Mutational analysis of a nanobody designed against an HPt domain-containing protein

The target was an HPt domain-containing protein from Eubacteriales, possibly one domain of a longer chain: MVDEKRLEAAGIDYKIAMERFGDNEEIFEKFLYRFADNTHFTDGKKAYEQKDYDGVLKAIHALKGFSGTLAMEEVYQASSAVVDNIRKEEYDKLPQNMEWLEKEYKRVMQIYQDT

The starting nanobody, numbered sequentially along its chain, was: DVQLVESGGGLVQAGGSLRVSCAASGRTSRTYIMGWFRQAPGKEREFVAAIGWILGRTYYADSVKGRFTISRDSAKNTVYLQMNSLKPEDTAVYYCAAEDPYNDGTGPRPENMDYWGQGTQVTVSS

The predicted pose of the binder on its target:
Amino acid sequence: MVDEKRLEAAGIDYKIAMERFGDNEEIFEKFLYRFADNTHFTDGKKAYEQKDYDGVLKAIHALKGFSGTLAMEEVYQASSAVVDNIRKEEYDKLPQNMEWLEKEYKRVMQIYQDT
Amino acid sequence: DVQLVESGGGLVQAGGSLRVSCAASGRTSRTYIMGWFRQAPGKEREFVAAIGWILGRTYYADSVKGRFTISRDSAKNTVYLQMNSLKPEDTAVYYCAAEDPYNDGTGPRPENMDYWGQGTQVTVSS
């Protein structure tokens, strides 16, 4: 069981999430379950290790949308930075933003450790 | 797939208590809400109680509020229904059910449940 304090500690803004979901906790929880299944970060990281920047863009853009919907503010911001780096061909900045994204993604994923 | 197996049903006198269990197996990390429905002879299947997996929010039918308590053990992938102050009207087959997060339905209605157990009989005598 994950309470509001654990959501906030993982980087999920519960107040903003409730505003976005119209106070519908059931729908918010449904999308939290869907997020547990996402492969976007791992697909993006694999593409990054292969220097497949089109693959990174596709995967991390999907992660940006999903994390934004769920009020995962740091994942959203870091994935936005990664997308911007690729679209603007700023590849020198990409490694640090991928590291930032991985840190924040792992932080969010802690909420699923209690299964 | 997710498989659901109920246990703990039986015969009990009015005013008594009974606890039913539902053990989930298979792809259980993907069930976001699990709960209990019941069906008395000649009646429609009706909602009893449900619990969300991540947030732990509980939902109860008005007819059981204050008497029934739903809980879960995440380590065992098991949901429990503690039934107290039982009445003859509680006599039914109790079904465990779970909703897949990828269906489009909302709310704990029978048509929104993707997985069903076989049911366990609860009989409350006068």

All structures were predicted, and every statement about binding was inferred from them rather than measured.

The first variant introduced S29F and T31I into CDR1 of the starting nanobody, which served as the template. Ser29 had only grazed the target's Tyr33, while Thr31 had formed a backbone hydrogen bond with it. The pair was predicted to diminish binding. No reliable complex emerged, so the effect could not be traced to either of the larger, hydrophobic side chains.

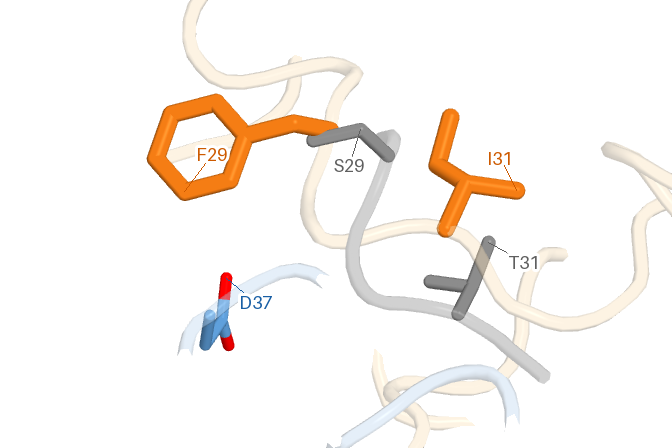
S29F and T31I are shown with target Asp37, with old side chains in gray, new ones in orange and target residues in blue. Each close-up shows one of several predicted models, with close polar atoms joined by dashes; only those that persist from model to model count as bonds in the text.

The second variant combined R30N in CDR1 with Y59A in CDR2. Arg30 had formed a salt bridge with target Asp37, and Tyr59 had lain at the edge of target Glu26. Predicted binding was essentially unchanged, and the template was retained. Neither new residue held a consistent contact. Nanobody Thr31 and Tyr32 lost some interactions, but Ile33 now packed against the target's Lys30 and Tyr33, and Trp53 gained a backbone hydrogen bond to the latter. These gains may have offset the lost salt bridge.

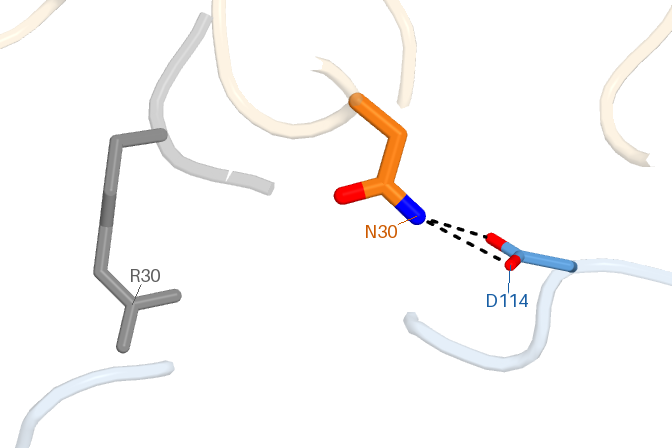
R30N is shown with target Asp114, with the earlier nanobody superimposed on the new pose.

L55P in CDR2 was next paired with G107P in CDR3. Leu55 had rested against target Leu7, Glu25, Phe28 and Glu29, with a backbone hydrogen bond to Glu29, and the backbone of Gly107 had bonded to target Glu26. The calculation strongly disfavored this variant and gave no dependable pose. Proline lacks an amide hydrogen and restricts the backbone, which could have disrupted the hydrogen bonding at either site.

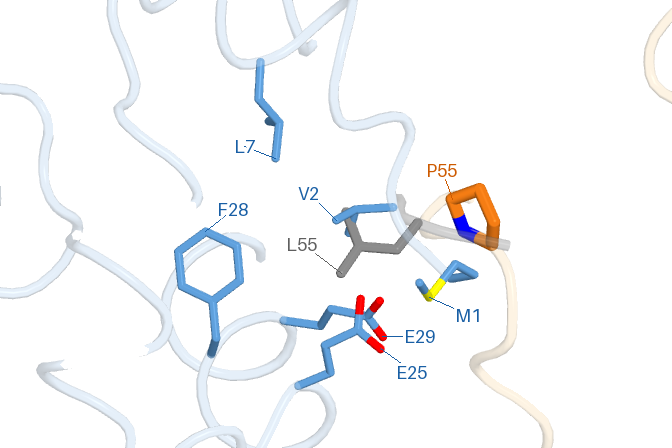
L55P is shown with target Met1, Val2, Leu7, Glu25, Phe28 and Glu29.

S29Y and R30Y placed tyrosines where the template had a marginal contact with target Tyr33 and the salt bridge to Asp37. Binding was predicted to diminish, and the arrangement of the complex became uncertain. Because Arg30 had been replaced without net cost in the second variant, the added bulk seemed a likelier cause than the lost charge.

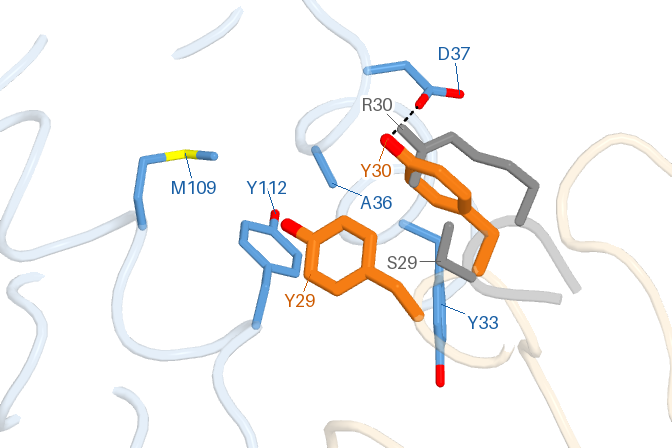
R30Y and S29Y are shown with target Tyr33, Ala36, Asp37, Met109 and Tyr112.

The fifth variant carried R30S and T31V, altering the residues that had bonded to target Asp37 and Tyr33, respectively. It was disfavored by the calculation. Valine resembles threonine in shape but lacks its hydroxyl; without a trustworthy pose, however, the contacts offered no explanation.

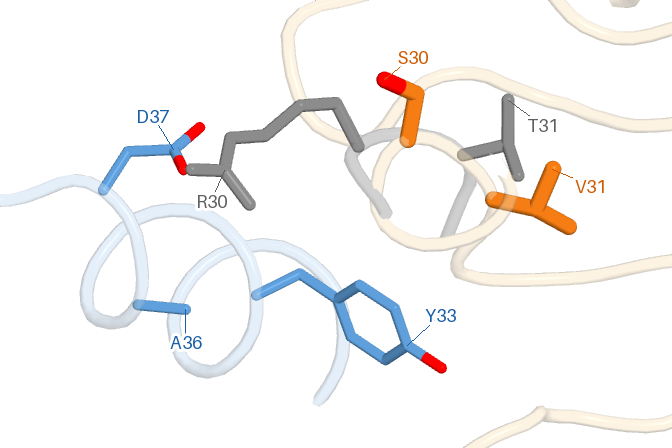
R30S and T31V are shown with target Tyr33, Ala36 and Asp37.

S29R and L55Y changed the peripheral serine near target Tyr33 and the leucine lying against target Leu7, Glu25, Phe28 and Glu29. Together they were predicted to diminish binding, and the nanobody could not be placed with confidence. Every variant that enlarged Ser29 had now fared poorly, but always alongside another mutation, so the tyrosine's role remained unresolved.

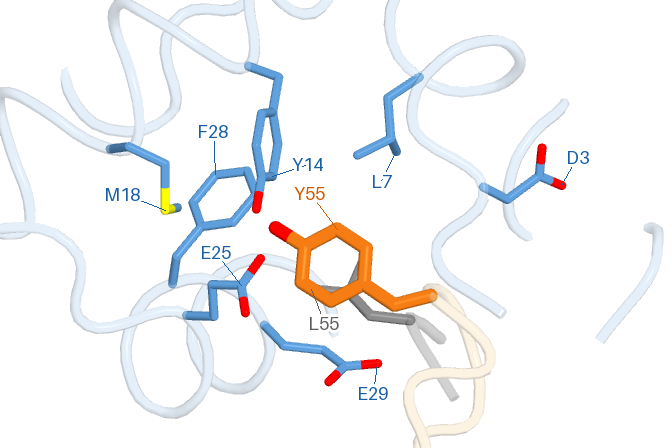
L55Y is shown with target Asp3, Leu7, Tyr14, Met18, Glu25, Phe28 and Glu29.

T31I was then combined with P101R in CDR3. Thr31 had made its backbone bond to target Tyr33, while Pro101 had packed against that tyrosine and formed a backbone hydrogen bond with target Arg34. This variant was predicted to boost binding greatly and became the template. Arg101 preserved the proline's contacts and added a hydrogen bond to the Tyr33 backbone and a salt bridge with Asp37, whereas Ile31 only brushed Tyr33.

The pose also shifted. Nanobody Arg30 released Asp37, Trp53 left target Glu29 and Thr115, and both Trp53 and Ile54 formed backbone hydrogen bonds to Tyr33. A long, positively charged side chain plausibly suited a site where it could lie along an aromatic residue and reach a carboxylate, although neither mutation was tested alone.

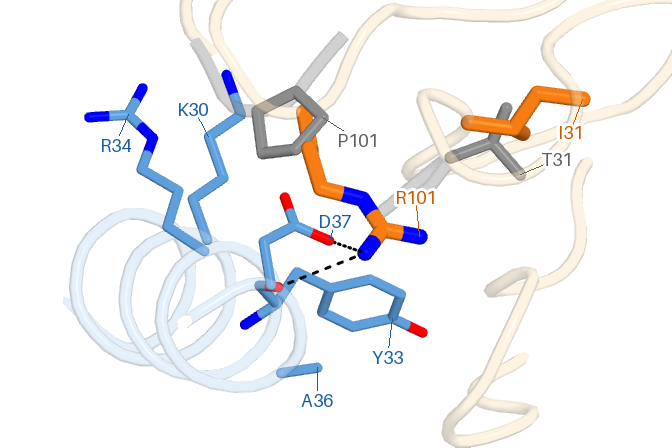
P101R and T31I are shown with target Lys30, Tyr33, Arg34, Ala36 and Asp37.

The eighth variant added I31F and T106I. Ile31 had scarcely reached target Tyr33, and Thr106 in CDR3 had packed against target Glu26 and Ile27. The calculation favored the pair, and both were carried into the template. Phe31 remained peripheral, while Ile106 packed against Ile27 alone, a reasonable match between hydrophobic side chains. Elsewhere in the nanobody, Arg101 gained packing against target Arg34, and Tyr32 lost a hydrogen bond to target Glu29. Glu99 also no longer lay close to target Glu26, which may have relieved repulsion between their negative charges.

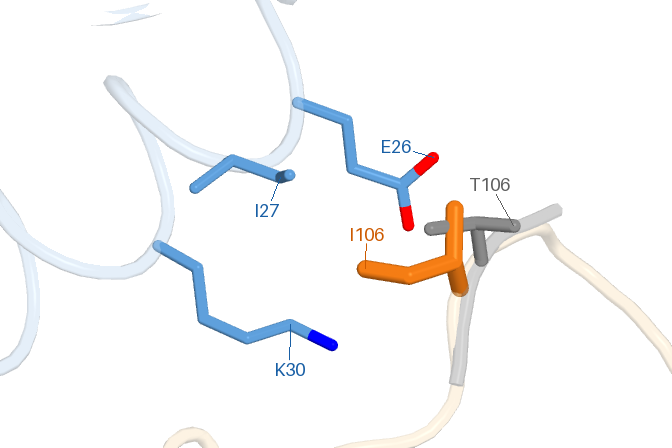
T106I is shown with target Glu26, Ile27 and Lys30.

L55R and G107M followed. In the shifted pose, Leu55 had packed against target Tyr33 and bonded to it through the backbone, while Gly107 had kept its bond to Glu26. A large drop in binding was predicted, with no credible complex. A charge may have been unwelcome beside the aromatic ring, or position 107 may have needed the compactness and flexibility of glycine, which would also fit the earlier proline result.

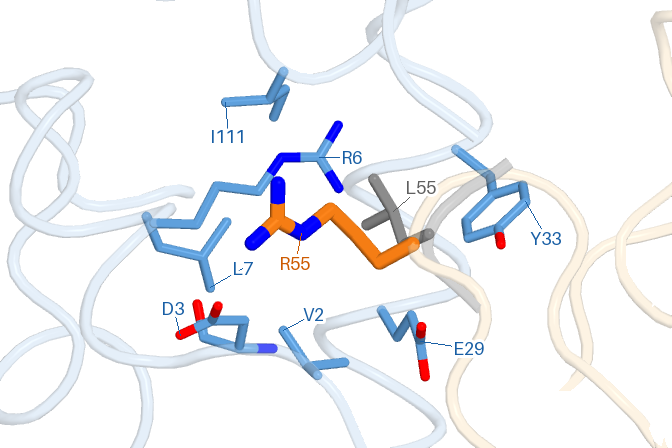
L55R, superimposed on the template's pose, is shown with target Val2, Asp3, Arg6, Leu7, Glu29, Tyr33 and Ile111.

The tenth variant comprised Y32Q in CDR1 and I54Y in CDR2. Tyr32 had lain across target Glu26, Glu29, Lys30 and Tyr33, and Ile54 had packed against target Tyr33 and Tyr112, with a backbone hydrogen bond to the former. The combination was heavily disfavored by the calculation, and its binding mode was undefined. Glutamine offered less packing surface than the ring it replaced, and tyrosine may have been too large for position 54.

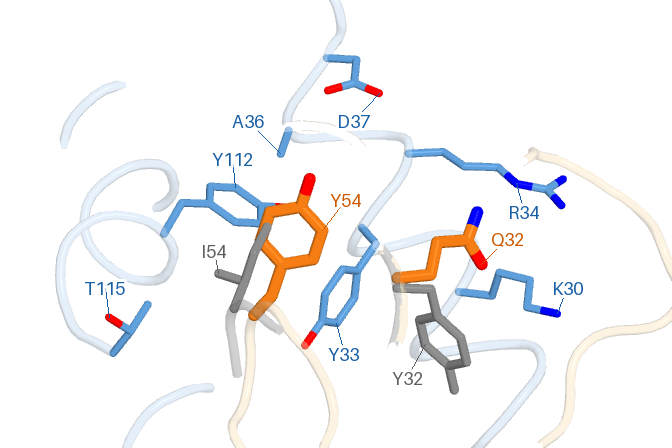
I54Y and Y32Q, superimposed on the template's pose, are shown with target Lys30, Tyr33, Arg34, Ala36, Asp37, Tyr112 and Thr115.

G56Q in CDR2 was tested with Y102F in CDR3. Gly56 had made only slight contact with target Tyr33, whereas Tyr102 had packed against target Arg34 and Asp37 and hydrogen-bonded to Asp37. These mutations were predicted to diminish binding sharply. Phe102 still lay against Arg34 but lost Asp37, and Gln56 merely skimmed target Tyr33 and Asp114. Nanobody Tyr32 regained its bond to target Glu29, but Glu99 again approached the like-charged Glu26. The missing hydroxyl was a plausible cause, though replacing glycine could also have strained CDR2.

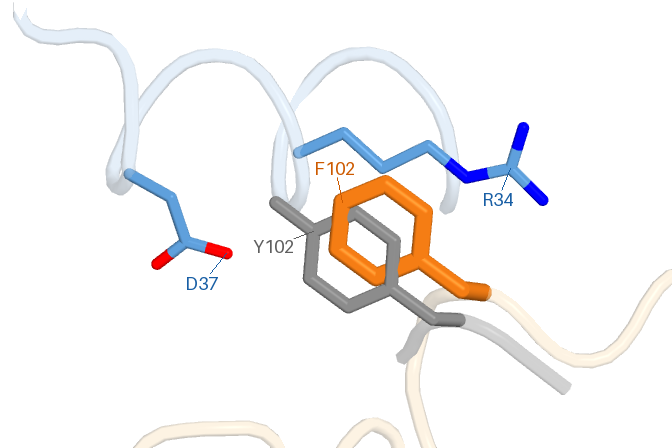
Y102F is shown with target Arg34 and Asp37.

I54L alone exchanged the isoleucine that packed against target Tyr33 and Tyr112 for its isomer. The calculation strongly disfavored it and did not settle on a reliable pose. Since size and hydrophobicity were conserved, the position probably depended on shape, particularly isoleucine's branching close to the backbone. The tyrosine tried earlier had also lacked this feature.

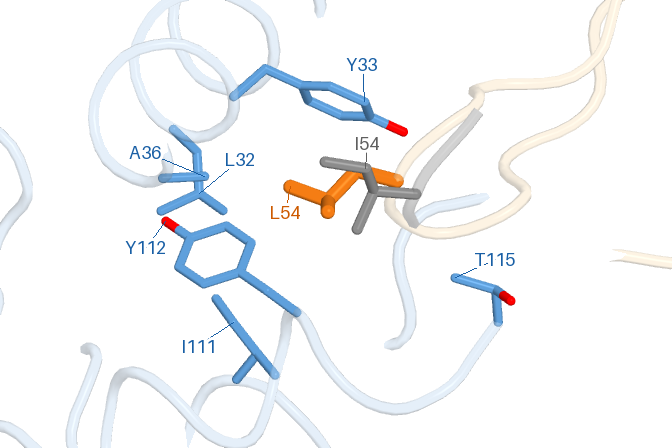
I54L, superimposed on the template's pose, is shown with target Leu32, Tyr33, Ala36, Ile111, Tyr112 and Thr115.

The thirteenth variant joined Y32G to R57V in CDR2. Tyr32 had covered target Glu26, Glu29, Lys30 and Tyr33, while Arg57 had packed against target Met1 and Val2 and formed salt bridges with Glu25 and Glu29. Predicted binding was greatly diminished, and no convincing complex was obtained. Removal of either the broad aromatic surface or the positive charge facing the acidic patch could have been responsible.

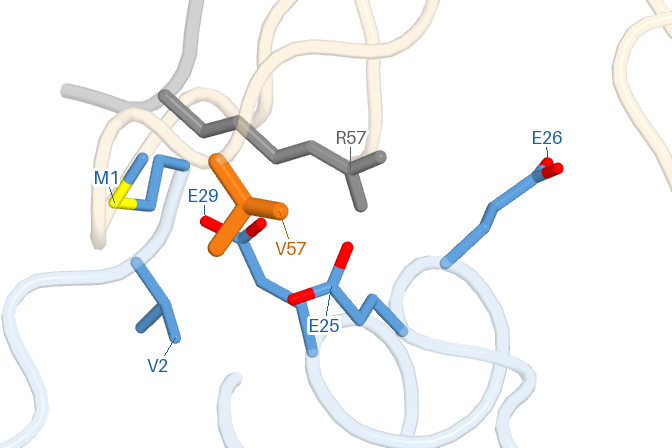
R57V is shown with target Met1, Val2, Glu25, Glu26 and Glu29.

I106T restored the original threonine where isoleucine had packed against target Ile27, leaving Phe31 in place. The reversion was strongly disfavored by the calculation, and the pose became uncertain. This isolated the value of Ile106 in the template, probably as a nonpolar partner for Ile27. Threonine had nonetheless supported a complex in earlier templates, so its cost appeared to depend on the residue at position 31.

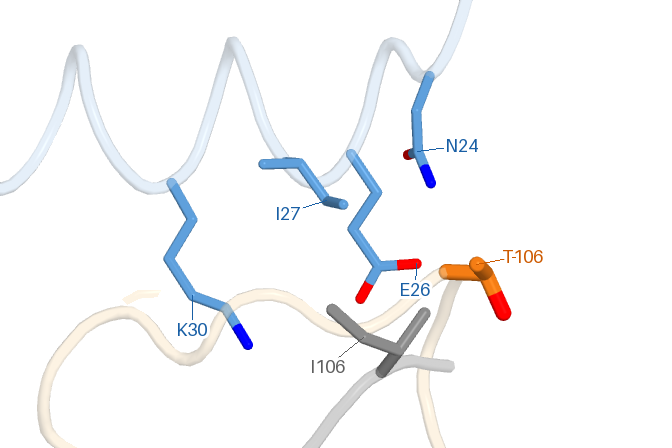
I106T, superimposed on the template's pose, is shown with target Asn24, Glu26, Ile27 and Lys30.

L55F was then examined alone, replacing a leucine whose packing and backbone hydrogen bond involved only target Tyr33. The mutation was predicted to boost binding and was adopted into the template. Phe55 kept both interactions and extended to target Val2, Glu29, Leu32, Ile111 and Tyr112. The larger, nonpolar ring apparently filled a mostly hydrophobic patch that leucine had left underused. The similar tyrosine had fared poorly, but it carried a polar hydroxyl and had been tested with S29R, before the pose shifted.

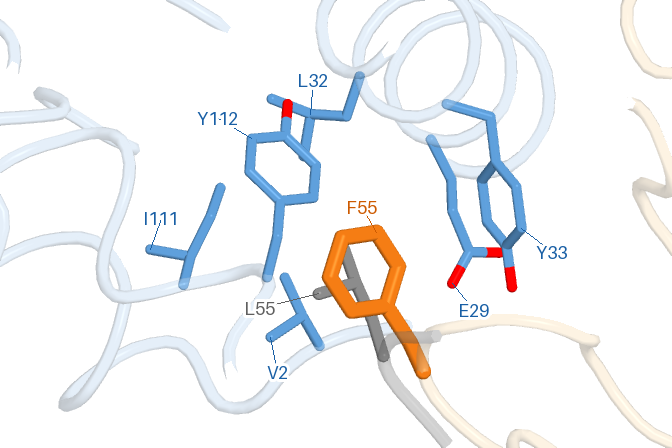
L55F is shown with target Val2, Glu29, Leu32, Tyr33, Ile111 and Tyr112.

The sixteenth variant paired Y59R with Y102A. Tyr59 had been marginally in contact with target Glu29, and Tyr102 had packed against target Arg34 and Asp37 while hydrogen-bonding to the aspartate. The calculation disfavored the pair. Arg59 formed a salt bridge with target Glu26, but Ala102 hardly reached Arg34 and lost Asp37. The new bridge presumably did not make up for the tyrosine. That the milder Y102F had accompanied a larger decline suggested that the partner mutations or the template also mattered.

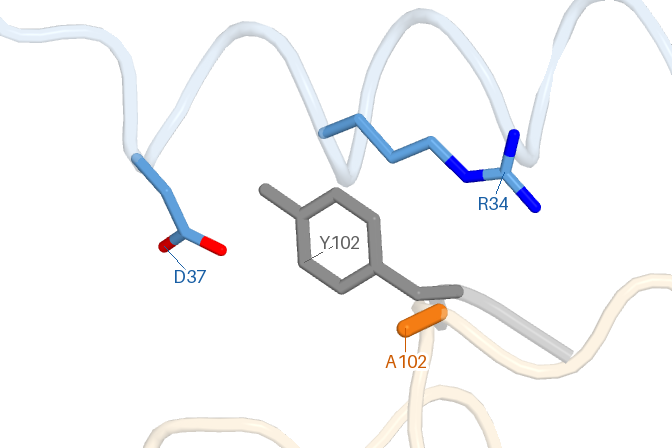
Y102A is shown with target Arg34 and Asp37.

W53I replaced the CDR2 tryptophan whose contact with the target was a backbone hydrogen bond to Tyr33. It was predicted to diminish binding severely and left no well-defined pose. That contact did not explain so large an effect, although the indole may have supported the loop that presented Ile54 and Phe55.

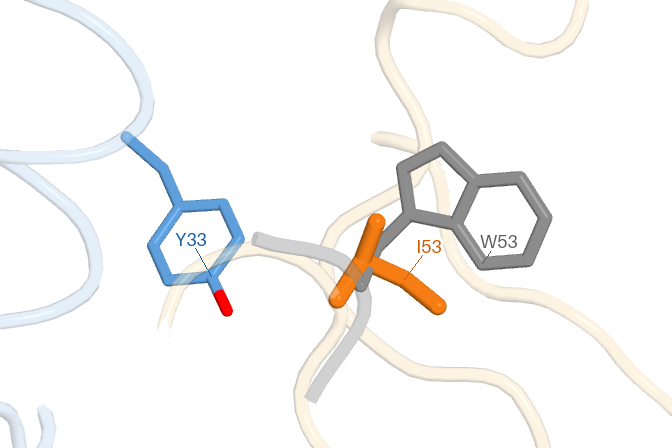
W53I, superimposed on the template's pose, is shown with target Tyr33.

The best design overall was the fifteenth variant, which differed from the starting nanobody by T31F, L55F, P101R and T106I. Its interface was modelled with confidence, and the calculation strongly favored it over the start. Its sequence was: DVQLVESGGGLVQAGGSLRVSCAASGRTSRFYIMGWFRQAPGKEREFVAAIGWIFGRTYYADSVKGRFTISRDSAKNTVYLQMNSLKPEDTAVYYCAAEDRYNDGIGPRPENMDYWGQGTQVTVSS

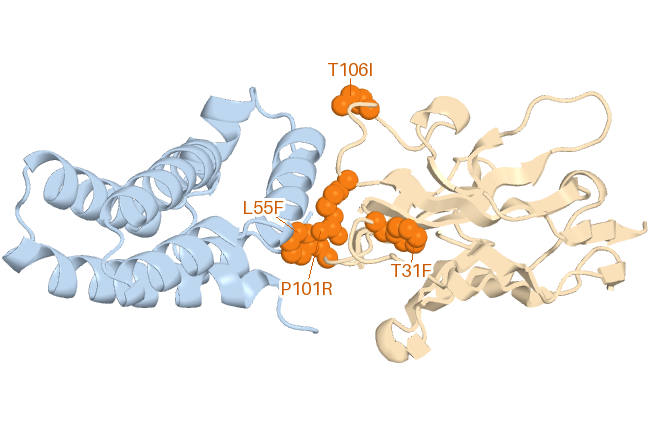
The final complex is shown with the target in pale blue, the nanobody in pale orange and the side chains that differ from the start as orange spheres.

Overall, the predictions favored a binder that surrounded the target's Tyr33 and followed the helical surface from Glu26 to Asp37. In CDR2, they favored tryptophan at 53, specifically isoleucine at 54 against target Tyr33 and Tyr112, and phenylalanine at 55 on the neighbouring hydrophobic patch. In CDR3, they favored a nonpolar isoleucine at 106 against target Ile27. Evidence from paired mutations further supported arginine at 101 and a hydrogen-bonding tyrosine at 102, both engaging target Asp37, along with the nanobody's aromatic Tyr32, charged Arg57 and compact Gly107. Its Glu99 and Asp104 complemented target Lys30 and Arg34 but were never varied.

The changes most clearly to avoid, according to the predictions, were reshaping Ile54, shrinking Trp53 and returning a polar threonine to position 106. Bulky residues at 29, proline or arginine at 55, and replacement of Gly56 or Gly107 were disfavored only in combination with other mutations, and so warranted caution rather than exclusion.